# A nanobody against a FeoA-like domain

The binder covered a largely nonpolar surface of a ferrous iron transporter FeoA-like domain-containing protein, where short helices meet several loops. Prolines, leucines, valines and a histidine lined this patch, with arginines at its edges. All structures and shifts in binding described here came from computation, not experiment.

Target: MLSRSSDAVPLPLTDPSRPVVCVKVVAGHRLRQRLADLGIVPGTELNVVRPHAPGGPLVVEVRGSRLALGQGMAHGILVVPADTDGS

Starting nanobody: QVQLQESGGGLVQPGGSLRLSCIASGRTFSISLMGWFRQVPGKERTFVSGIDLGSGITYYVNSVKGRFTISRDRAKNTVYLQMNSLKPEDTAVYYCAAYDSAIGETYWGQGTQVTVSS

The two are predicted to dock like this:
């Protein structure tokens, strides 16, 4: 399942126009737990939502809900593209 | 407007070392995360290493962990990638990337070639 883990990218550096899947969270216990409480764990699909105007935190869509991620929260979320399942 | 300029690439033998530099200029006050990607012809760019410019936390892909070290000089808006124990599979064009947290955009440099060959 993680055959592309060597291709993983910190969430802010990914292409915001395509959905991604979290493969790893590089964070201390408290931050990792906070992200898990928000539904962000390995396996979670995320869409980066472009801000309406310049300025503000990175916003992601997770399971139909939008979440604003504080600056330090997003940097450690490592992701790969969420391709279709090999059709 | 942020411009990134890489330097430090070259040709080295296996086991050798190189140090890449990336200087950010322009409106850099909102740059919060910088890093390095690499690209082999015919393949997508892949992440190599990153550094959170606020906290100093560093990120590495497994294939370079222990061999590459990312660091920064905050006063010069510069990040470095020290690459040791280089292998032929490290051969690629290395790109610097910088994330601007104020506008949610990522800037890219032009790339510097690293070639590891006997």
């Amino acid at each position: 399942m993680l055959s592309r883990s060597s291709d993983a990218v910190p969430l802010p550096l990914t292409d915001p126009s395509r959905p991604v899947v979290c493969v790893k969270v590089v964070a201390g216990h408290r931050l990792r737990q906070r992200l898990a409480d928000l539904g962000i764990v390995p396996g979670t699909e995320l869409n980066v939502v472009r801000p309406h105007a310049p300025g503000g935190p990175l916003v992601v869509e997770v399971r139909g809900s939008r979440l604003a991620l504080g600056q330090g929260m997003a940097h450690g979320i490592l992701v790969v593209p969420a391709d279709t399942d090999g059709s | 407007q942020v411009q990134l300029q890489e330097s430090g690439g070259g040709l080295v033998q296996p086991g050798g070392s190189l140090r890449l530099s990336c200087i950010a200029s322009g409106r850099t006050f909102s740059i919060s995360l910088m890093g390095w990607f690499r690209q082999v012809p015919g393949k997508e760019r892949t992440f190599v290493s990153g550094i959170d410019l606020g906290s100093g936390i560093t990120y590495y892909v497994n294939s370079v962990k222990g061999r590459f070290t990312i660091s920064r000089d905050r006063a010069k808006n510069t990040v470095y990638l020290q690459m040791n124990s280089l292998k032929p599979e490290d051969t690629a064009v290395y790109y610097c990337a910088a994330y601007d947290s104020a506008i949610g955009e990522t800037y890219w440099g032009q790339g510097t070639q690293v070639t590891v060959s006997s």

Residues are numbered sequentially along each chain, without an antibody numbering scheme. Each round made swaps in the template, the best nanobody so far, and was judged against it.

## Round 1: L33H, D52L and A97V

In CDR1, L33 packed against target P12, L13 and H75. CDR2's D52 hydrogen-bonded to H75, while CDR3's A97 grazed target L13. Swapping all three sharply decreased predicted affinity. No reliable pose emerged, and the cost could not be divided among the swaps.

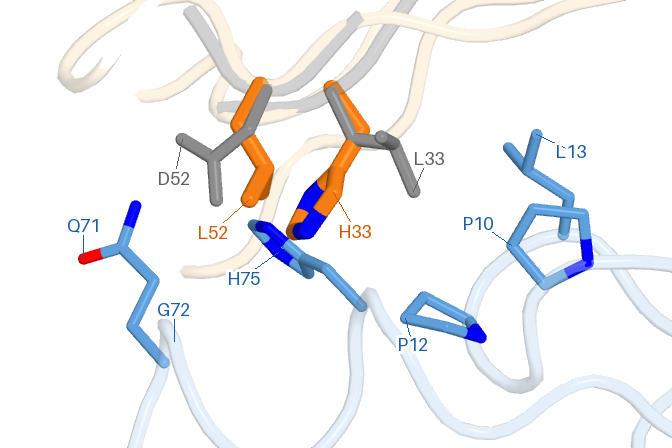
L33H and D52L overlaid on the template's pose near target P12, L13 and H75, with old side chains gray, new ones orange and target residues blue. In every panel, a dashed line is a polar contact in that particular model; the text follows the consensus of the predictions, so the two can differ.

## Round 2: L33E

Glutamate alone replaced the leucine lying against target P12, L13 and H75. The variant scored far below the template and lacked a convincing pose. Burying a carboxylate in this mostly nonpolar patch probably cost hydration that the target could not repay.

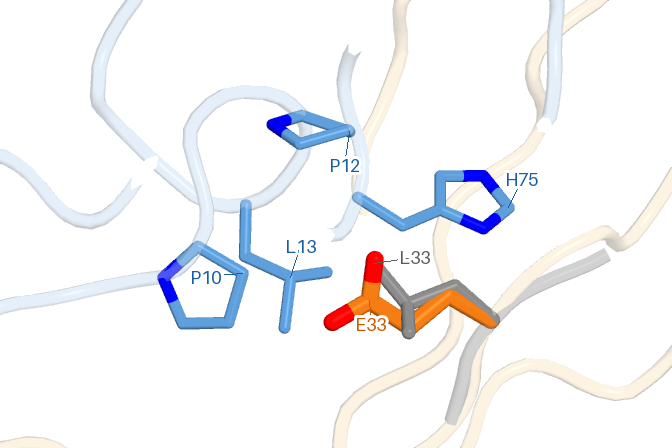
L33E overlaid on the template's pose beside target P12, L13 and H75.

## Round 3: Y59H, S101T and A102P

Y59 in CDR2 rested on target V26 and G76. In CDR3, S101 brushed target G56 and Q71, and A102 brushed G55 and G56. The combination underperformed in silico, with its placement uncertain. Either the smaller ring or a proline-stiffened loop might have contributed.

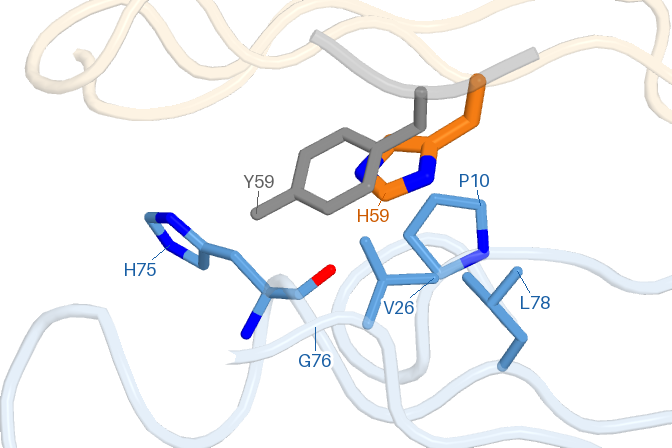
Y59H near target V26, G76 and L78.

## Round 4: L33V, Y99H and S101Y

L33 and CDR3's Y99 both packed on target P12, while S101 lightly touched the target's G56 and Q71. Predicted affinity fell steeply, and no dependable pose remained. Shrinking both partners of P12 may have loosened the packing, though added bulk at 101 could also have mattered.

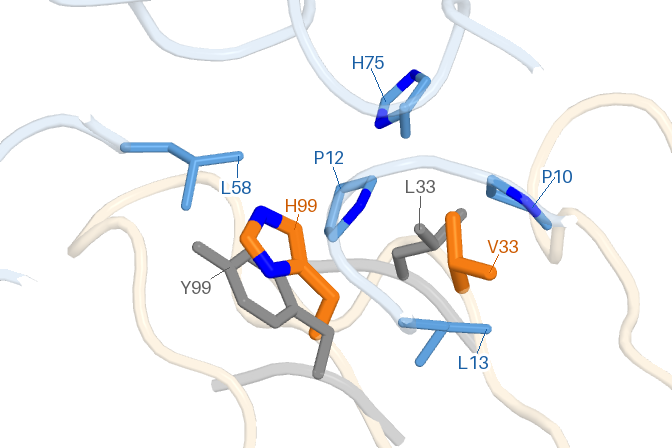
L33V and Y99H around target P12, L13 and H75.

## Round 5: L33Y

Tyrosine took leucine's place against target P12, L13 and H75. This swap underperformed badly in silico, leaving the pose unresolved. The long, rigid ring was probably too large for the space that leucine filled.

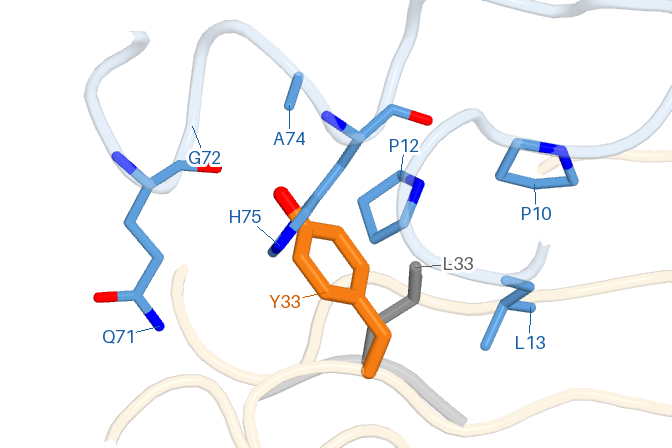
L33Y overlaid on the template's pose among target P12, L13, G72 and H75.

## Round 6: Y59D

The tyrosine covering target V26 and G76 became aspartate. The design scored below the template and could not be placed with confidence. Together with round 3, this suggested that the patch preferred a broad ring to a smaller, more polar group.

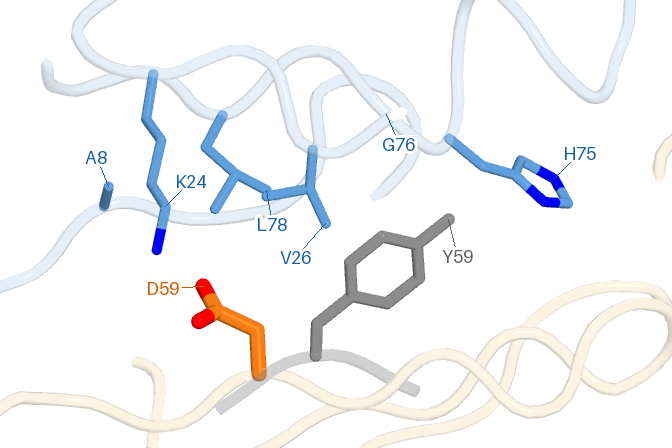
Y59D near target K24, V26 and G76.

## Round 7: L33V, Y99I and G104A

L33 and Y99, which shared target P12, became β-branched residues, and CDR3's G104, which had no steady contact, gained a methyl group. Predicted affinity decreased greatly, with no trustworthy pose. All the replacements were nonpolar, so hydrophobicity alone seemed insufficient.

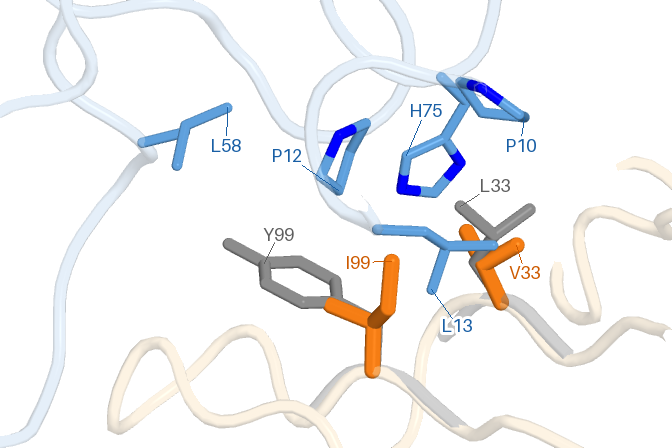
L33V and Y99I overlaid on the template's pose near target P12, L13 and H75.

## Round 8: Y99F, I103R and E105K

Within CDR3, Y99 packed on target P12, I103 skimmed target P54 and G55, and E105 formed a salt bridge with target R50. The variant scored about level with the template and was not kept.

F99 still packed on P12, R103 grazed G55 and G56, and K105 had no steady partner. Framework N62 gained contact with target S6. The tyrosine hydroxyl and the salt bridge both appeared dispensable, although opposing effects could have cancelled.

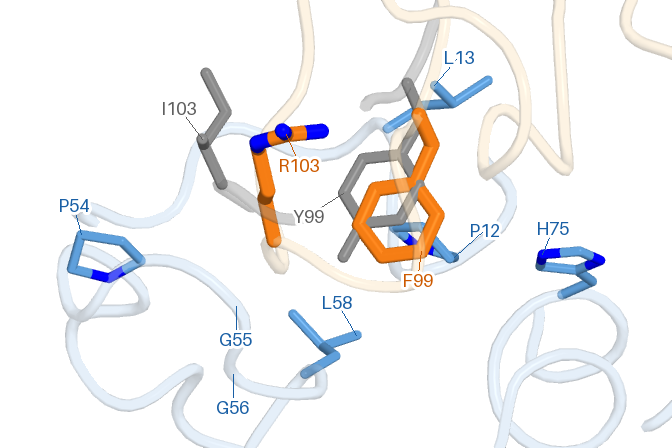
Y99F and I103R with target P12, P54, G55 and G56.

## Round 9: L33N

Asparagine, near leucine in size but polar, replaced it against target P12, L13 and H75. The result scored well below the template and yielded no credible pose. Since a neutral amide fared poorly too, polarity itself was the likely problem, beyond the charge tested with glutamate.

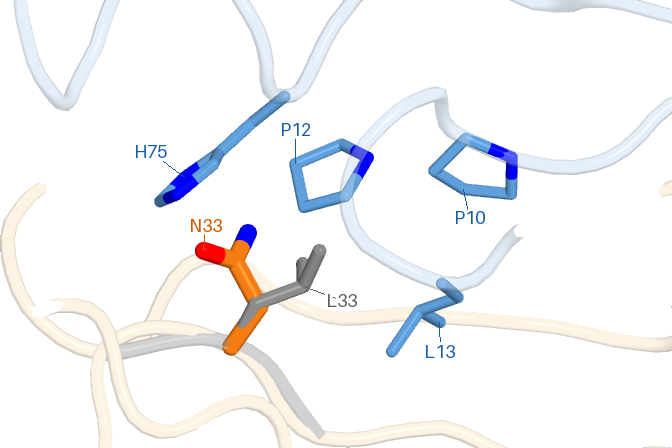
L33N overlaid on the template's pose beside target P12, L13 and H75.

## Round 10: Y99M, S101N and T106Y

Y99 lay on target P12, S101 barely reached target G56 and Q71, and CDR3's T106 hydrogen-bonded to the backbone of P12. The trio heavily underperformed in silico, and its binding mode was uncertain. Losing the ring at 99 or crowding position 106 could each explain this.

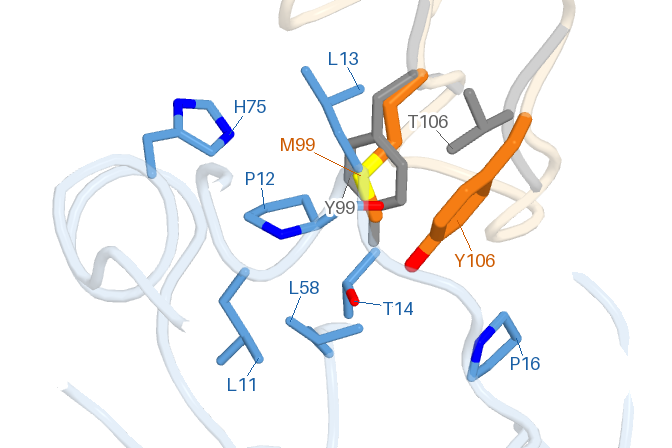
Y99M and T106Y overlaid on the template's pose near target P12, L13 and T14.

## Round 11: G54I and E105R

G54 in CDR2 had no steady contact, whereas E105 was paired with target R50. Predicted affinity increased, and this design became the template.

I54 just reached target H75, R105 had no lasting partner, and N62 again packed on target S6. These modest contacts did not clearly explain the gain, and neither swap was tested alone. As in round 8, the salt bridge seemed expendable.

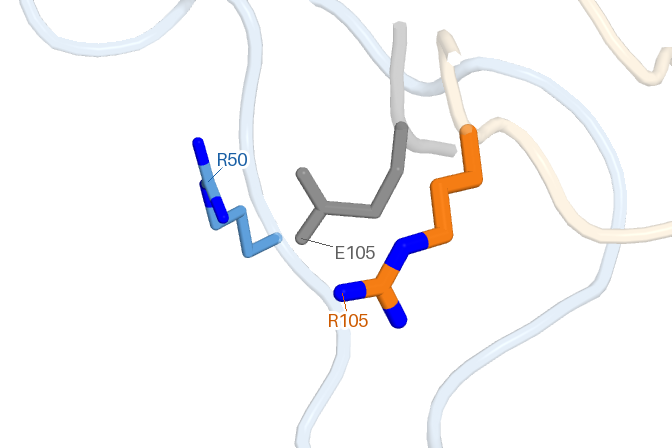
E105R beside target R50.

## Round 12: S32Y

In the new template, CDR1's S32 hydrogen-bonded to target H75. With tyrosine there, the design scored far lower and had no reliable pose. The ring probably crowded the site and carried its hydroxyl too far out to replace serine's.

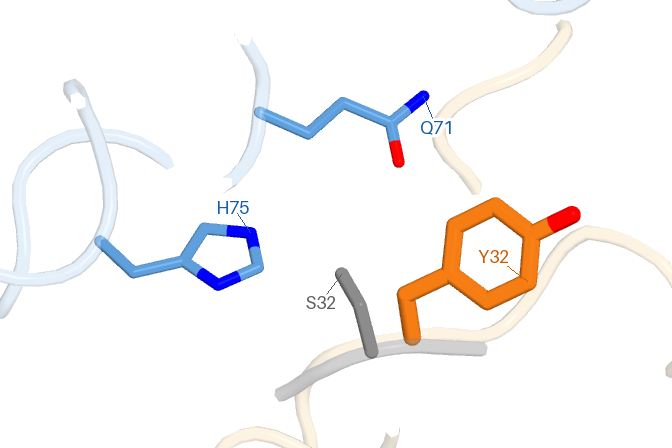
S32Y near target Q71 and H75.

## Round 13: T106V

T106, whose contact was a hydrogen bond to the backbone of target P12, became the similarly shaped valine. This swap outperformed the template in silico and was carried forward.

V106 packed on target L13, and S101 gained a hydrogen bond to target Q71. Exchanging a hydroxyl for a methyl group apparently suited the neighboring leucine well enough to outweigh the lost bond.

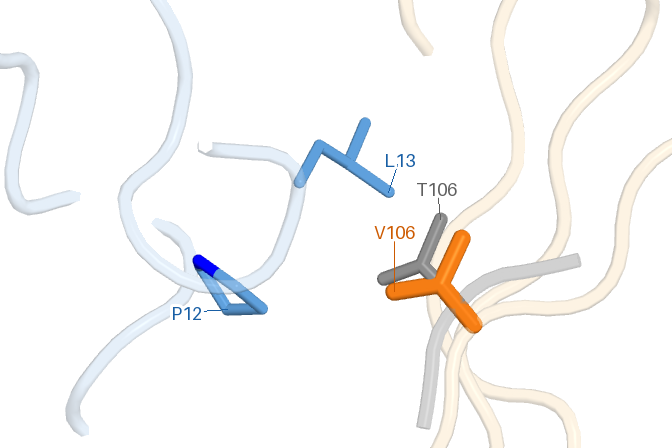
T106V with target P12 and L13.

## Round 14: Y99K

Y99, by now packed against both P12 and H75 of the target, became lysine. Predicted affinity dropped sharply, and no convincing pose was found. A flexible, charged chain presumably could not replace the flat face that tyrosine, or phenylalanine in round 8, offered the proline.

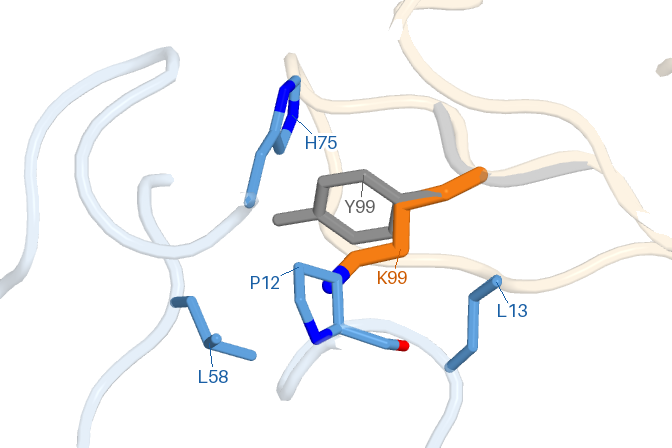
Y99K overlaid on the template's pose near target P12 and H75.

## Round 15: I103L

I103 now packed on target G55, and their backbones shared a hydrogen bond. Leucine left predicted affinity essentially unchanged, so the template stayed. L103 only brushed G55, suggesting that this contact contributed little, consistent with the tolerance of arginine in round 8.

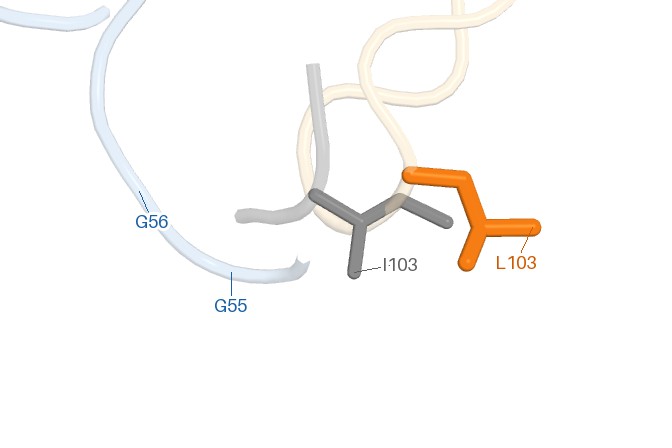
I103L beside target G55 and G56.

## Round 16: S30G, I54L and G104N

S30 in CDR1 had no steady contact, I54 grazed target H75, and G104 grazed target G56. The combination scored above the template and replaced it.

L54 packed on H75 and N104 on target P57 and L58, while G30 remained without a partner. Binder A102 lost a backbone hydrogen bond to G56. The added packing plausibly outweighed that loss, but no single swap could be credited.

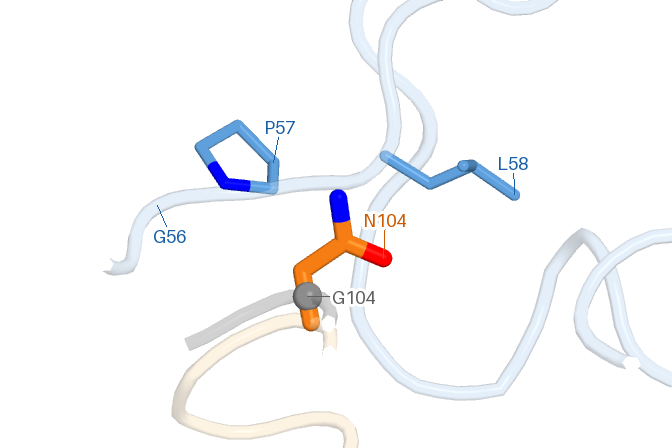
G104N with target G56, P57 and L58.

## Round 17: L33I

The leucine against target P12, L13 and H75 became its isomer, isoleucine. The variant underperformed in silico and was set aside.

I33 kept L13 and H75 but packed on target P10 instead of P12, and Y99 lost its contact with H75. Retaining size and nonpolar character probably softened the penalty relative to the other swaps here, yet the shifted branch seemed to disturb the fit.

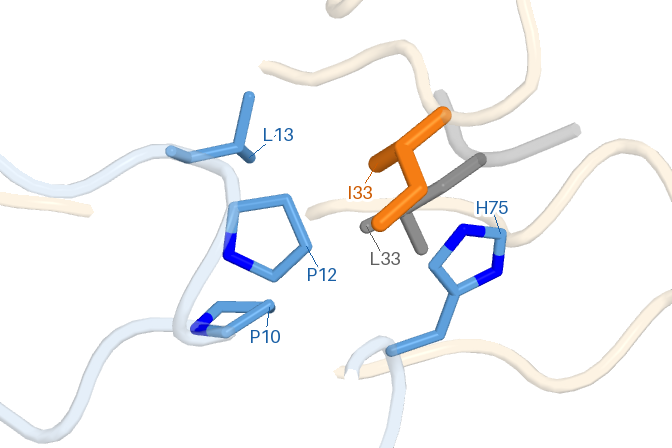
L33I among target P10, P12, L13 and H75.

## What the target wants from a binder

The best design was that of round 16, carrying S30G, G54L, G104N, E105R and T106V. Its predicted affinity was far above the starting nanobody's, although the modelled interface was only moderately certain.

Final nanobody: QVQLQESGGGLVQPGGSLRLSCIASGRTFGISLMGWFRQVPGKERTFVSGIDLLSGITYYVNSVKGRFTISRDRAKNTVYLQMNSLKPEDTAVYYCAAYDSAINRVYWGQGTQVTVSS

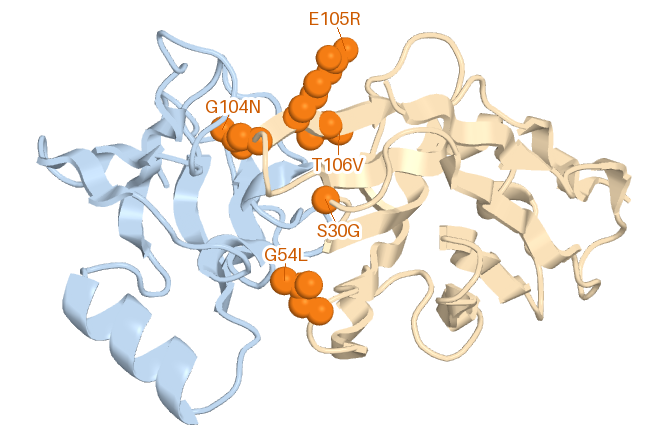
The final complex, with the target pale blue, the binder pale orange and side chains that differ from the start as orange spheres.

The predictions favored close, nonpolar packing around target P12, L13 and H75. That meant leucine at binder position 33, an aromatic ring at 99 and valine at 106. They also favored tyrosine at 59, over target V26 and G76, and a small serine at 32, which joined D52 in hydrogen bonding to H75.

L54 and N104 extended the packing onto target H75, P57 and L58, though their support came from combined swaps. Framework F37 and F47 covered target V9, and E44 paired with target R18, but these were never varied. Positions 103 and 105 appeared more permissive.

The predictions argued against polar, bulky or β-branched residues at 33, a large ring at 32, and charge at 59 or 99. Overall, they favored a snug fit on the nonpolar patch over preserving every hydrogen bond or salt bridge at its edge.